# Fitting a nanobody to TFB5

How can a binder grip a strand edge, cover the greasy side chains between that strand and nearby helices, and accommodate charges around the rim? That is the problem posed by this site on TFB5, a subunit of the general transcription and DNA repair factor IIH, from Dikarya.

Target: MPKAQKGALLQCDPPQMAMVRKIDRESGHAYILEEIDDRTCLVKENKVEEIKAKVKELMDAAMGMDEDDNDDKDSDLD

Starting nanobody: QVQLVESGGGSVQAGGSLRLSCVASGDISSITAMGWFRQAPGKEREGVAALTTGRGVTYYADSVKGRFTVSLDNAKNTVYLQMNSLKPEDTALYYCAALASTFGVLIYPEDYDYWGQGTQVTVSA

This is the structural model for those sequences.
């Protein structure tokens, strides 16, 4: 199972890794191919832009004001 | 600050081999990944190969898989790119880059913090 050939390696610190894991879990594991260590994970190449944007949203919210843990429920995705 | 110095470029016939070196100096303890990028005339800079400095996880662009090998010598703070079975389309200016940000993607040149000056690789048919 080639780790480096099917995805993009994402470097992040432990708080960002927790955000990545949360996003992946809530999506039904749509993003992460493999967690390498506490600062590195392999994400699906076609999902990289999406998870970067979602992590940035969570980081921005944490720096300004905490959002509800229900923030991504039933949002209009259409 | 981190400084990166590439070497090993040159001219070679198709099918030949070259080995690029990149020596890192300065505050290198902050580096979490190192990569090789290339830019051919009129094209955007693209990722070629990269590895993490911790566990040594590697990435290769599809166009170089099986031909190029990236490696790291921690004792010398040097990352290498062994390029075999070179093709004319590999002709480019090759850059060494280092990622020190807490959040970045190894194939995205815009995520890398430090860059070398580049070393030219020219492959004639």
């Amino acid at each position: 199972m080639p780790k480096a050939q099917k995805g993009a390696l994402l470097q992040c610190d432990p708080p960002q890794m927790a955000m990545v894991r949360k996003i992946d879990r809530e999506s039904g594991h749509a993003y992460i191919l493999e967690e390498i260590d506490d600062r590195t994970c392999l994400v699906k190449e076609n999902k990289v832009e999406e998870i970067k944007a979602k992590v940035k949203e969570l980081m921005d919210a944490a720096m300004g004001m905490d959002e509800d843990d229900n923030d991504d429920k039933d949002s209009d995705l259409d | 600050q981190v400084q990166l110095v590439e070497s090993g470029g040159g001219s070679v016939q198709a099918g030949g081999s070259l080995r690029l070196s990149c020596v890192a100096s300065g505050d290198i303890s902050s580096i979490t990944a190192m990569g090789w990028f290339r830019q051919a005339p009129g094209k955007e800079r693209e990722g070629v190969a990269a590895l993490t400095t911790g566990r040594g996880v590697t990435y290769y662009a599809d166009s170089v898989k099986g031909r190029f090998t990236v490696s790291l010598d921690n004792a010398k703070n040097t990352v290498y790119l062994q390029m075999n079975s070179l093709k004319p389309e590999d002709t480019a200016l090759y850059y060494c880059a280092a990622l020190a940000s807490t959040f970045g993607v190894l194939i995205y040149p815009e995520d890398y913090d430090y860059w070398g000056q580049g070393t030219q690789v020219t492959v004639s048919a």

All structures and outcomes here are computed predictions, not measurements. Numbering is sequential along each chain and follows no antibody scheme. Every edit is to the binder, and each mutant is compared with the working design, the best so far.

## T to N at position 32, G to S at position 54

Problem: How does binding shift, if at all?

Solution: Predicted binding shifts upward, and both edits are kept. In CDR1, N32 rests against target Q11 as T32 does. In CDR2, neither G54 nor S54 makes steady contact. The contacts leave the gain unexplained.

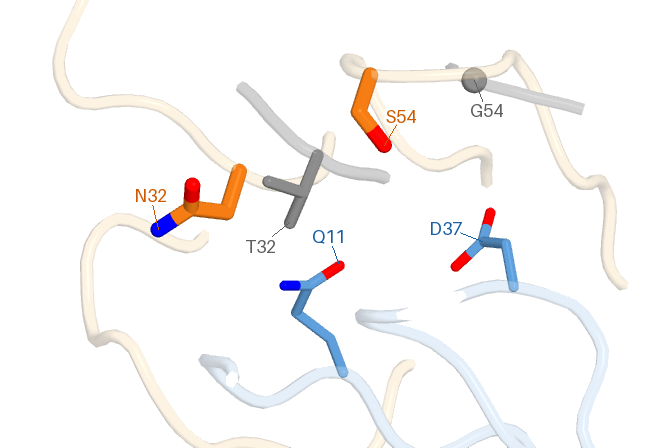
Edits at 32 and 54 with target Q11 and D37; close-ups show old side chains gray, new ones orange and target residues blue. These views use one predicted model apiece and draw its polar contacts as dashes; a bond that most other predictions lack is treated as absent in the text.

## R to H at position 55, G to T at position 104

Problem: Is the target held more firmly?

Solution: No, less firmly in the model, which cannot place this mutant confidently. In the working design, R55 lies against target D37, and G104 in CDR3 hydrogen-bonds backbone to backbone with target Q11. Threonine may crowd that pairing, but either edit could be responsible.

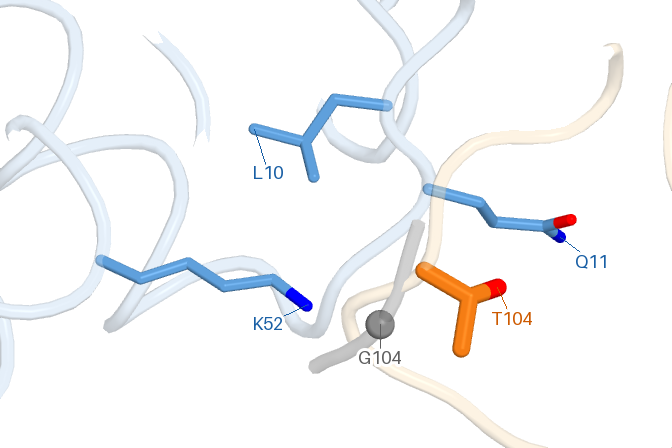
G to T at position 104, with target L10, Q11 and K52.

## V to Y at position 57, Y to D at position 108

Problem: A colleague expects poorer binding. Does the prediction agree?

Solution: Yes, and no reliable pose emerges. Binder V57 packs against target L9 and I36, and Y108 against target V48, E49 and K52. Tyrosine may be too bulky at 57, or aspartate repelled by E49.

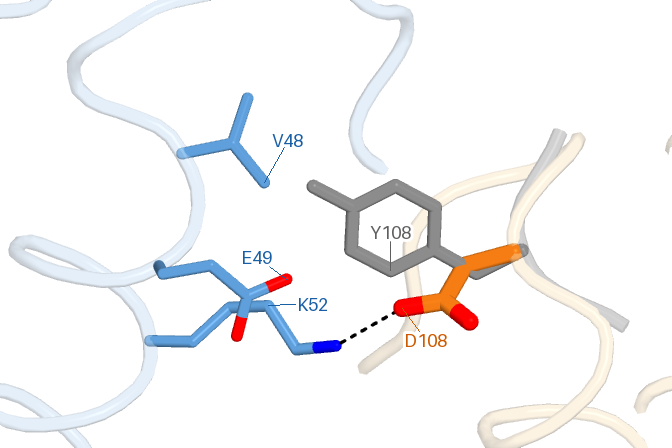
Y to D at position 108, with target V48, E49 and K52.

## R to Y at position 55

Problem: Which way, if any, does binding move?

Solution: Predicted binding stays about level, so arginine remains. Tyrosine preserves the contact with target D37 and adds packing and a hydrogen bond to D38. This acidic patch apparently accepts a neutral donor too.

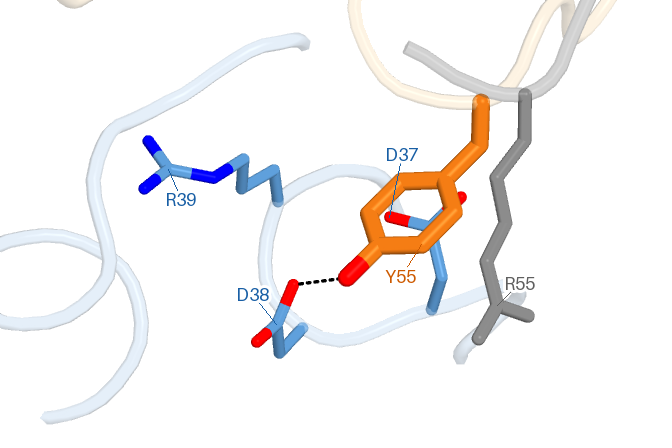
R to Y at position 55, with target D37, D38 and R39.

## T to N at position 102

Problem: Does this mutant grip more tightly?

Solution: No, its modelled grip is similar, and threonine stays. Both residues pair backbones with target D13. Asparagine trades a hydrogen bond to target Q16 for packing, while binder R55 gains a salt bridge to target D38.

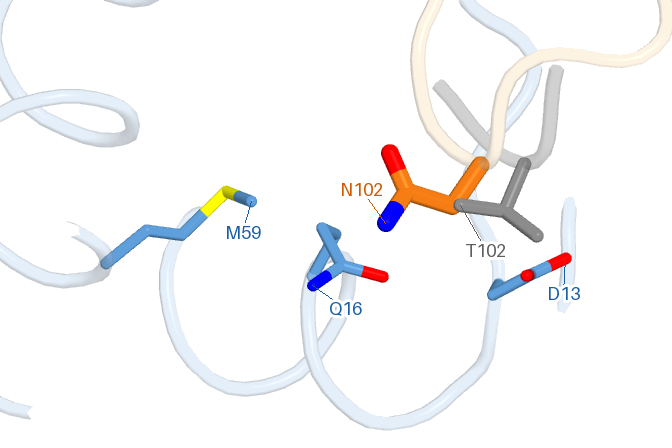
T to N at position 102, with target D13, Q16 and M59.

## D to N at position 111

Problem: Is a colleague right to suspect weaker binding?

Solution: Yes, by prediction, and the placement becomes uncertain. Binder D111 in CDR3 forms a salt bridge with target K52. Asparagine is similar in size but neutral, suggesting that the charge matters in this design.

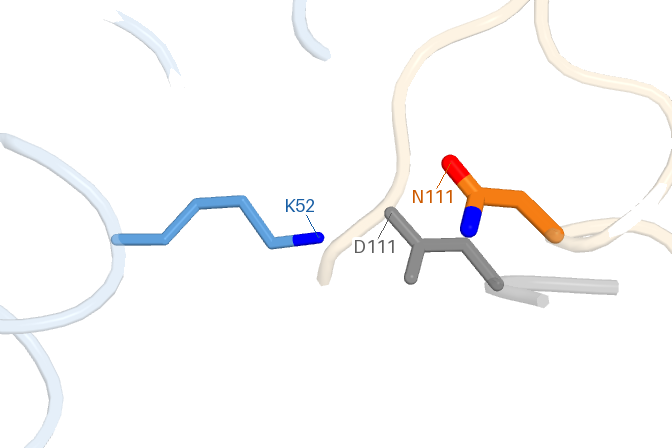
D to N at position 111, with target K52.

## Y to S at position 59, T to I at position 102

Problem: What happens to binding?

Solution: Computed binding hardly shifts, and neither edit is kept. S59 still touches target L9. I102 loses the hydrogen bond to target Q16 but retains the backbone bond to D13, which may explain why this position tolerates different side chains.

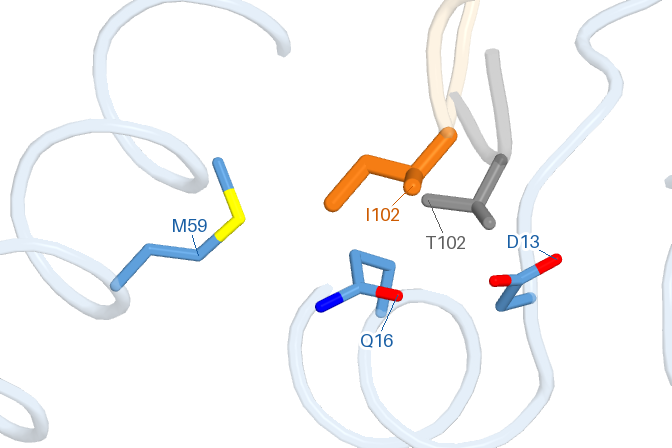
T to I at position 102, with target D13, Q16 and M59.

## V to I at position 105

Problem: Is the hold on the target firmer?

Solution: Yes, the predicted hold is firmer, and isoleucine is kept. Valine in CDR3 only grazes target A8, L9, L10, V48 and K52, whereas isoleucine packs against A8, L10 and V48. Its extra carbon probably fills hydrophobic space between strand and helix.

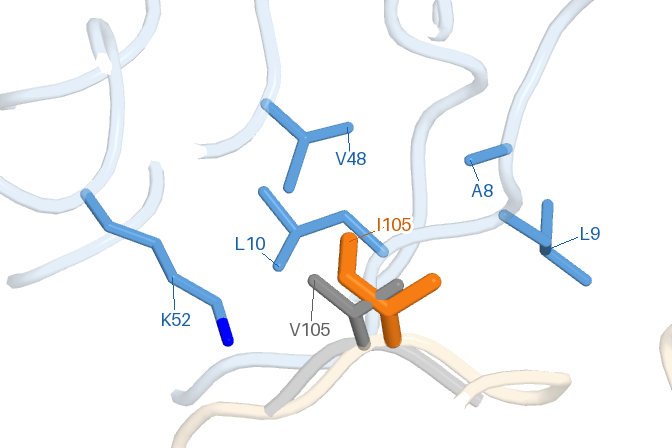
V to I at position 105, with target A8, L9, L10, V48 and K52.

## T to I at position 52, F to I at position 103

Problem: Does this mutant bind more poorly, as a colleague thinks?

Solution: Yes, far more poorly in the prediction, with no dependable pose. Binder T52 merely brushes target Q11 and T40, but F103 nestles among target L10, C12, Q16, K52 and V55. Losing that ring is a plausible cause, though it is not isolated.

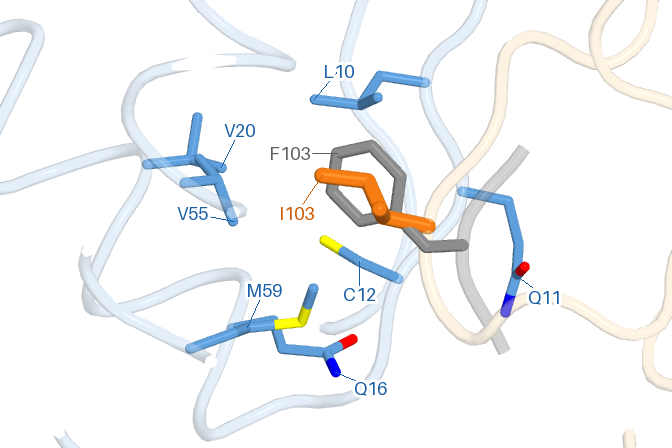
F to I at position 103, with target L10, C12, Q16 and V55 among its neighbours.

## S to D at position 54

Problem: Does binding shift?

Solution: Predicted binding is about unchanged, so serine stays. Aspartate turns a glancing contact with target R39 into a salt bridge, while binder N32 leaves target Q11. The cost of shedding water may offset the new charge pairing.

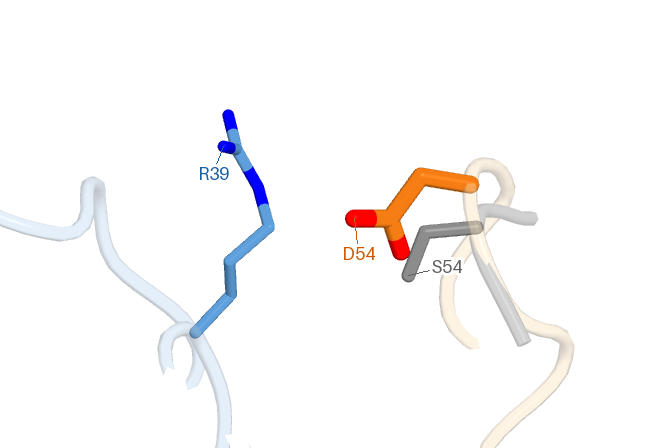
S to D at position 54, with target R39.

## G to R at position 104, D to G at position 111

Problem: Is the target bound more firmly?

Solution: No, far less firmly by computation, and the pose is uncertain. Arginine adds bulk where G104 pairs with target Q11, while glycine removes the charge facing target K52. Both could contribute.

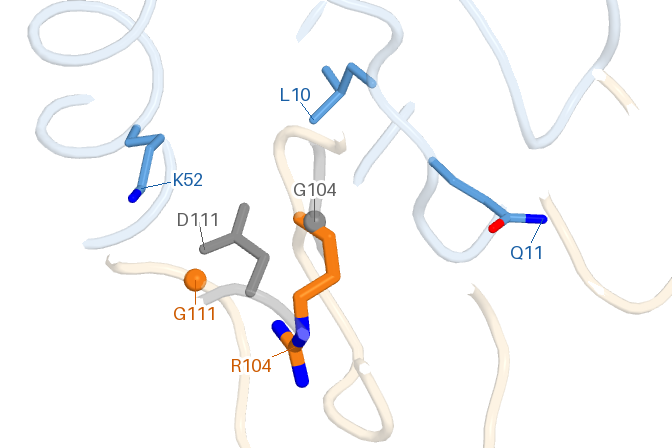
Edits at 104 and 111, with target L10, Q11 and K52.

## T to S at position 52, L to D at position 99

Problem: A colleague anticipates a weaker binder. Is that borne out?

Solution: Yes, it is predicted to be much weaker and cannot be confidently positioned. Binder T52 and L99 only skim target Q11, with T52 also near T40, so contacts explain little. Aspartate might disturb the shape of CDR3.

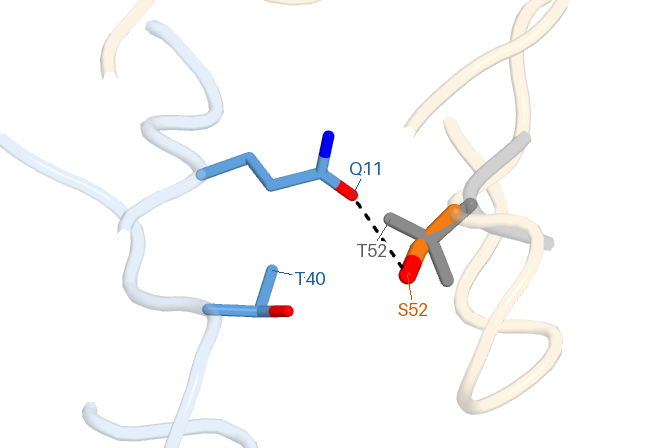
T to S at position 52, with target Q11 and T40.

## L to M at position 99

Problem: How does binding respond?

Solution: Modelled binding rises, and methionine is kept. Like leucine, it only grazes target Q11. Binder R55 gains a salt bridge to target D38 while some packing elsewhere disappears, so the contacts offer no clear reason.

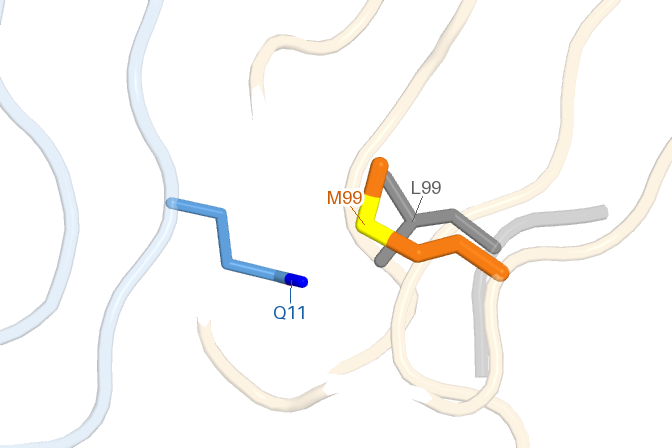
L to M at position 99, with target Q11.

## F to Y at position 103

Problem: Does the grip tighten?

Solution: No, the predicted grip loosens, and phenylalanine stays. Tyrosine touches the same target residues, L10, C12, Q16, K52 and V55, but binder T102 loses its hydrogen bond to Q16. The hydroxyl probably suits this largely nonpolar pocket poorly.

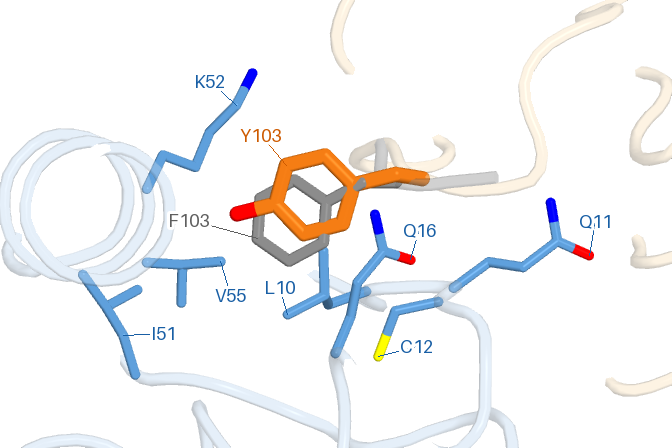
F to Y at position 103, with target L10, C12, Q16, K52 and V55 among its neighbours.

## G to L at position 104, Y to F at position 108

Problem: Is binding poorer, as a colleague believes?

Solution: Yes, predicted binding is far poorer, with no trustworthy placement. Binder Y108 rests on target V48, and phenylalanine retains its ring. Crowding where G104 meets target Q11 seems likelier, though the lost hydroxyl could matter.

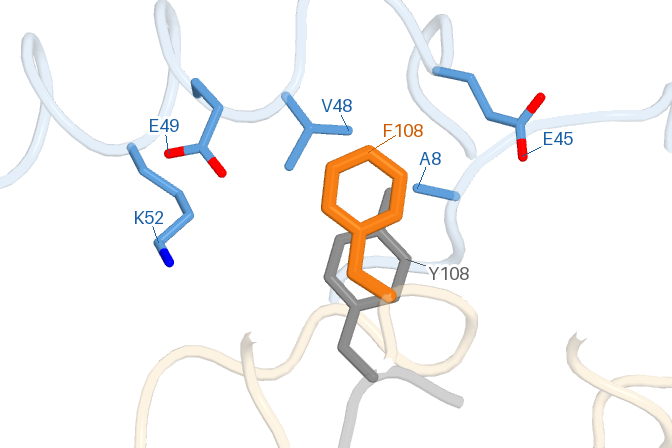
Y to F at position 108, with target V48, E49 and K52 among its neighbours.

## F to Y at position 103, Y to R at position 108

Problem: Where does binding go?

Solution: Computed binding drops sharply. Y103 keeps the ring's contacts. R108 trades packing on target V48 for a salt bridge with E49, but sits near the positive K52. Since Y103 alone costs less, arginine probably adds a penalty.

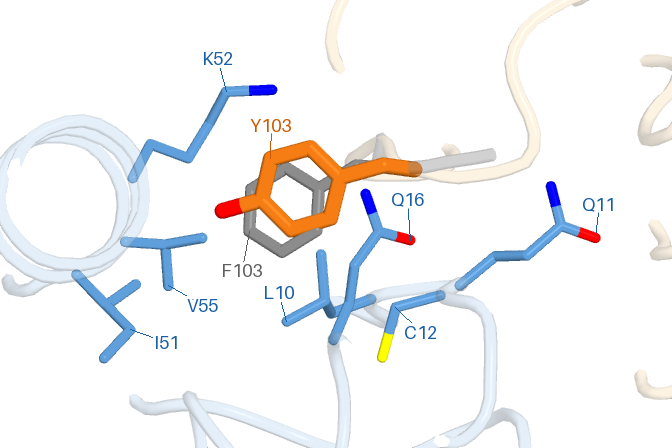
F to Y at position 103, with target L10, C12, Q16, K52 and V55 among its neighbours.

## G to T at position 104, D to L at position 111

Problem: Is the target held more securely?

Solution: No, much less securely in the model, which finds no convincing pose. Threonine may hinder the backbone pairing with target Q11, and leucine cannot form a salt bridge with target K52.

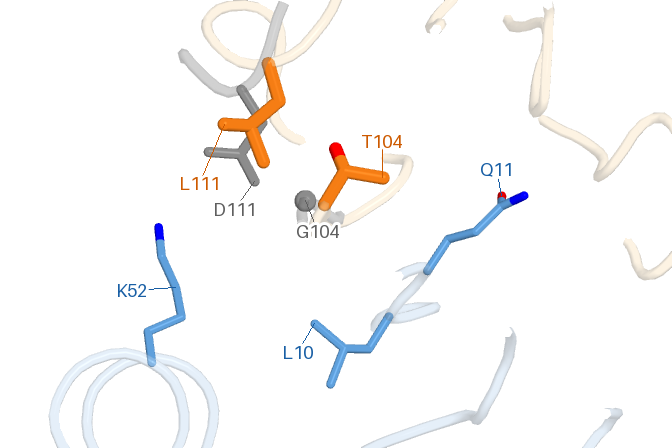
Edits at 104 and 111, with target L10, Q11 and K52.

## R to Y at position 55, I to W at position 105

Problem: Would a colleague be right to expect poorer binding?

Solution: No, predicted binding is stronger, and both edits are kept. Y55 replaces a salt bridge to target D38 with a hydrogen bond and packs against D37 and R39. W105 retains target A8, L10 and V48 and reaches L9, I51 and K52, while binder F103 and D111 lose their packing and salt bridge with K52. Tyrosine alone changes little in an earlier design, which points to tryptophan without proving it.

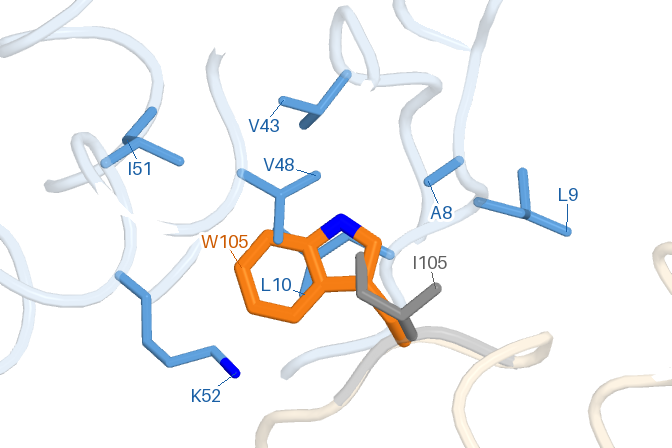
I to W at position 105, with target A8, L9, L10, V43, V48, I51 and K52.

## The resulting design

The best design carries N32, S54, Y55, M99 and W105. Its predicted binding is far better than the start's, with moderate confidence in the interface.

Final nanobody: QVQLVESGGGSVQAGGSLRLSCVASGDISSINAMGWFRQAPGKEREGVAALTTSYGVTYYADSVKGRFTVSLDNAKNTVYLQMNSLKPEDTALYYCAAMASTFGWLIYPEDYDYWGQGTQVTVSA

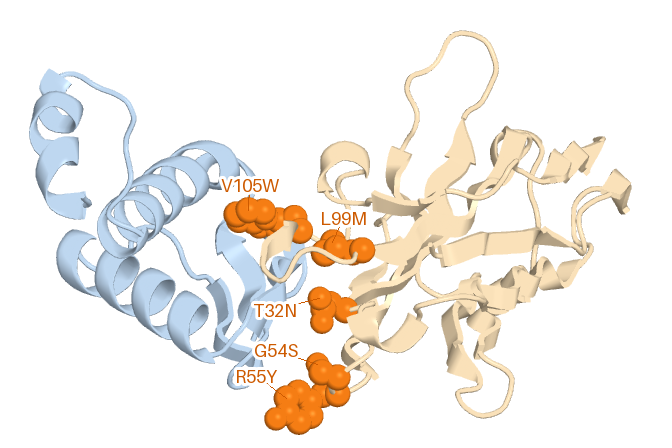
The final complex, with target pale blue, binder pale orange and changed side chains as orange spheres.

## What this target wants

The predictions favor a CDR3 whose positions 102, 104 and 106 pair backbones with target D13, Q11 and L9. Position 102 tolerates variety, but glycine looks safest at 104, although it is never replaced alone. Beside this pairing, they favor phenylalanine at 103 and a large hydrophobe at 105 to cover the surface between strand and helices.

Around the rim, they favor methionine at 99, tyrosine at 108, and arginine or tyrosine at 55 facing target D37 and D38. Aspartate remains the cautious choice at 111, even though the final model lacks its salt bridge. They argue against a hydroxyl on the ring at 103 and, less directly, against bulk at 104 or charge at 99 and 108.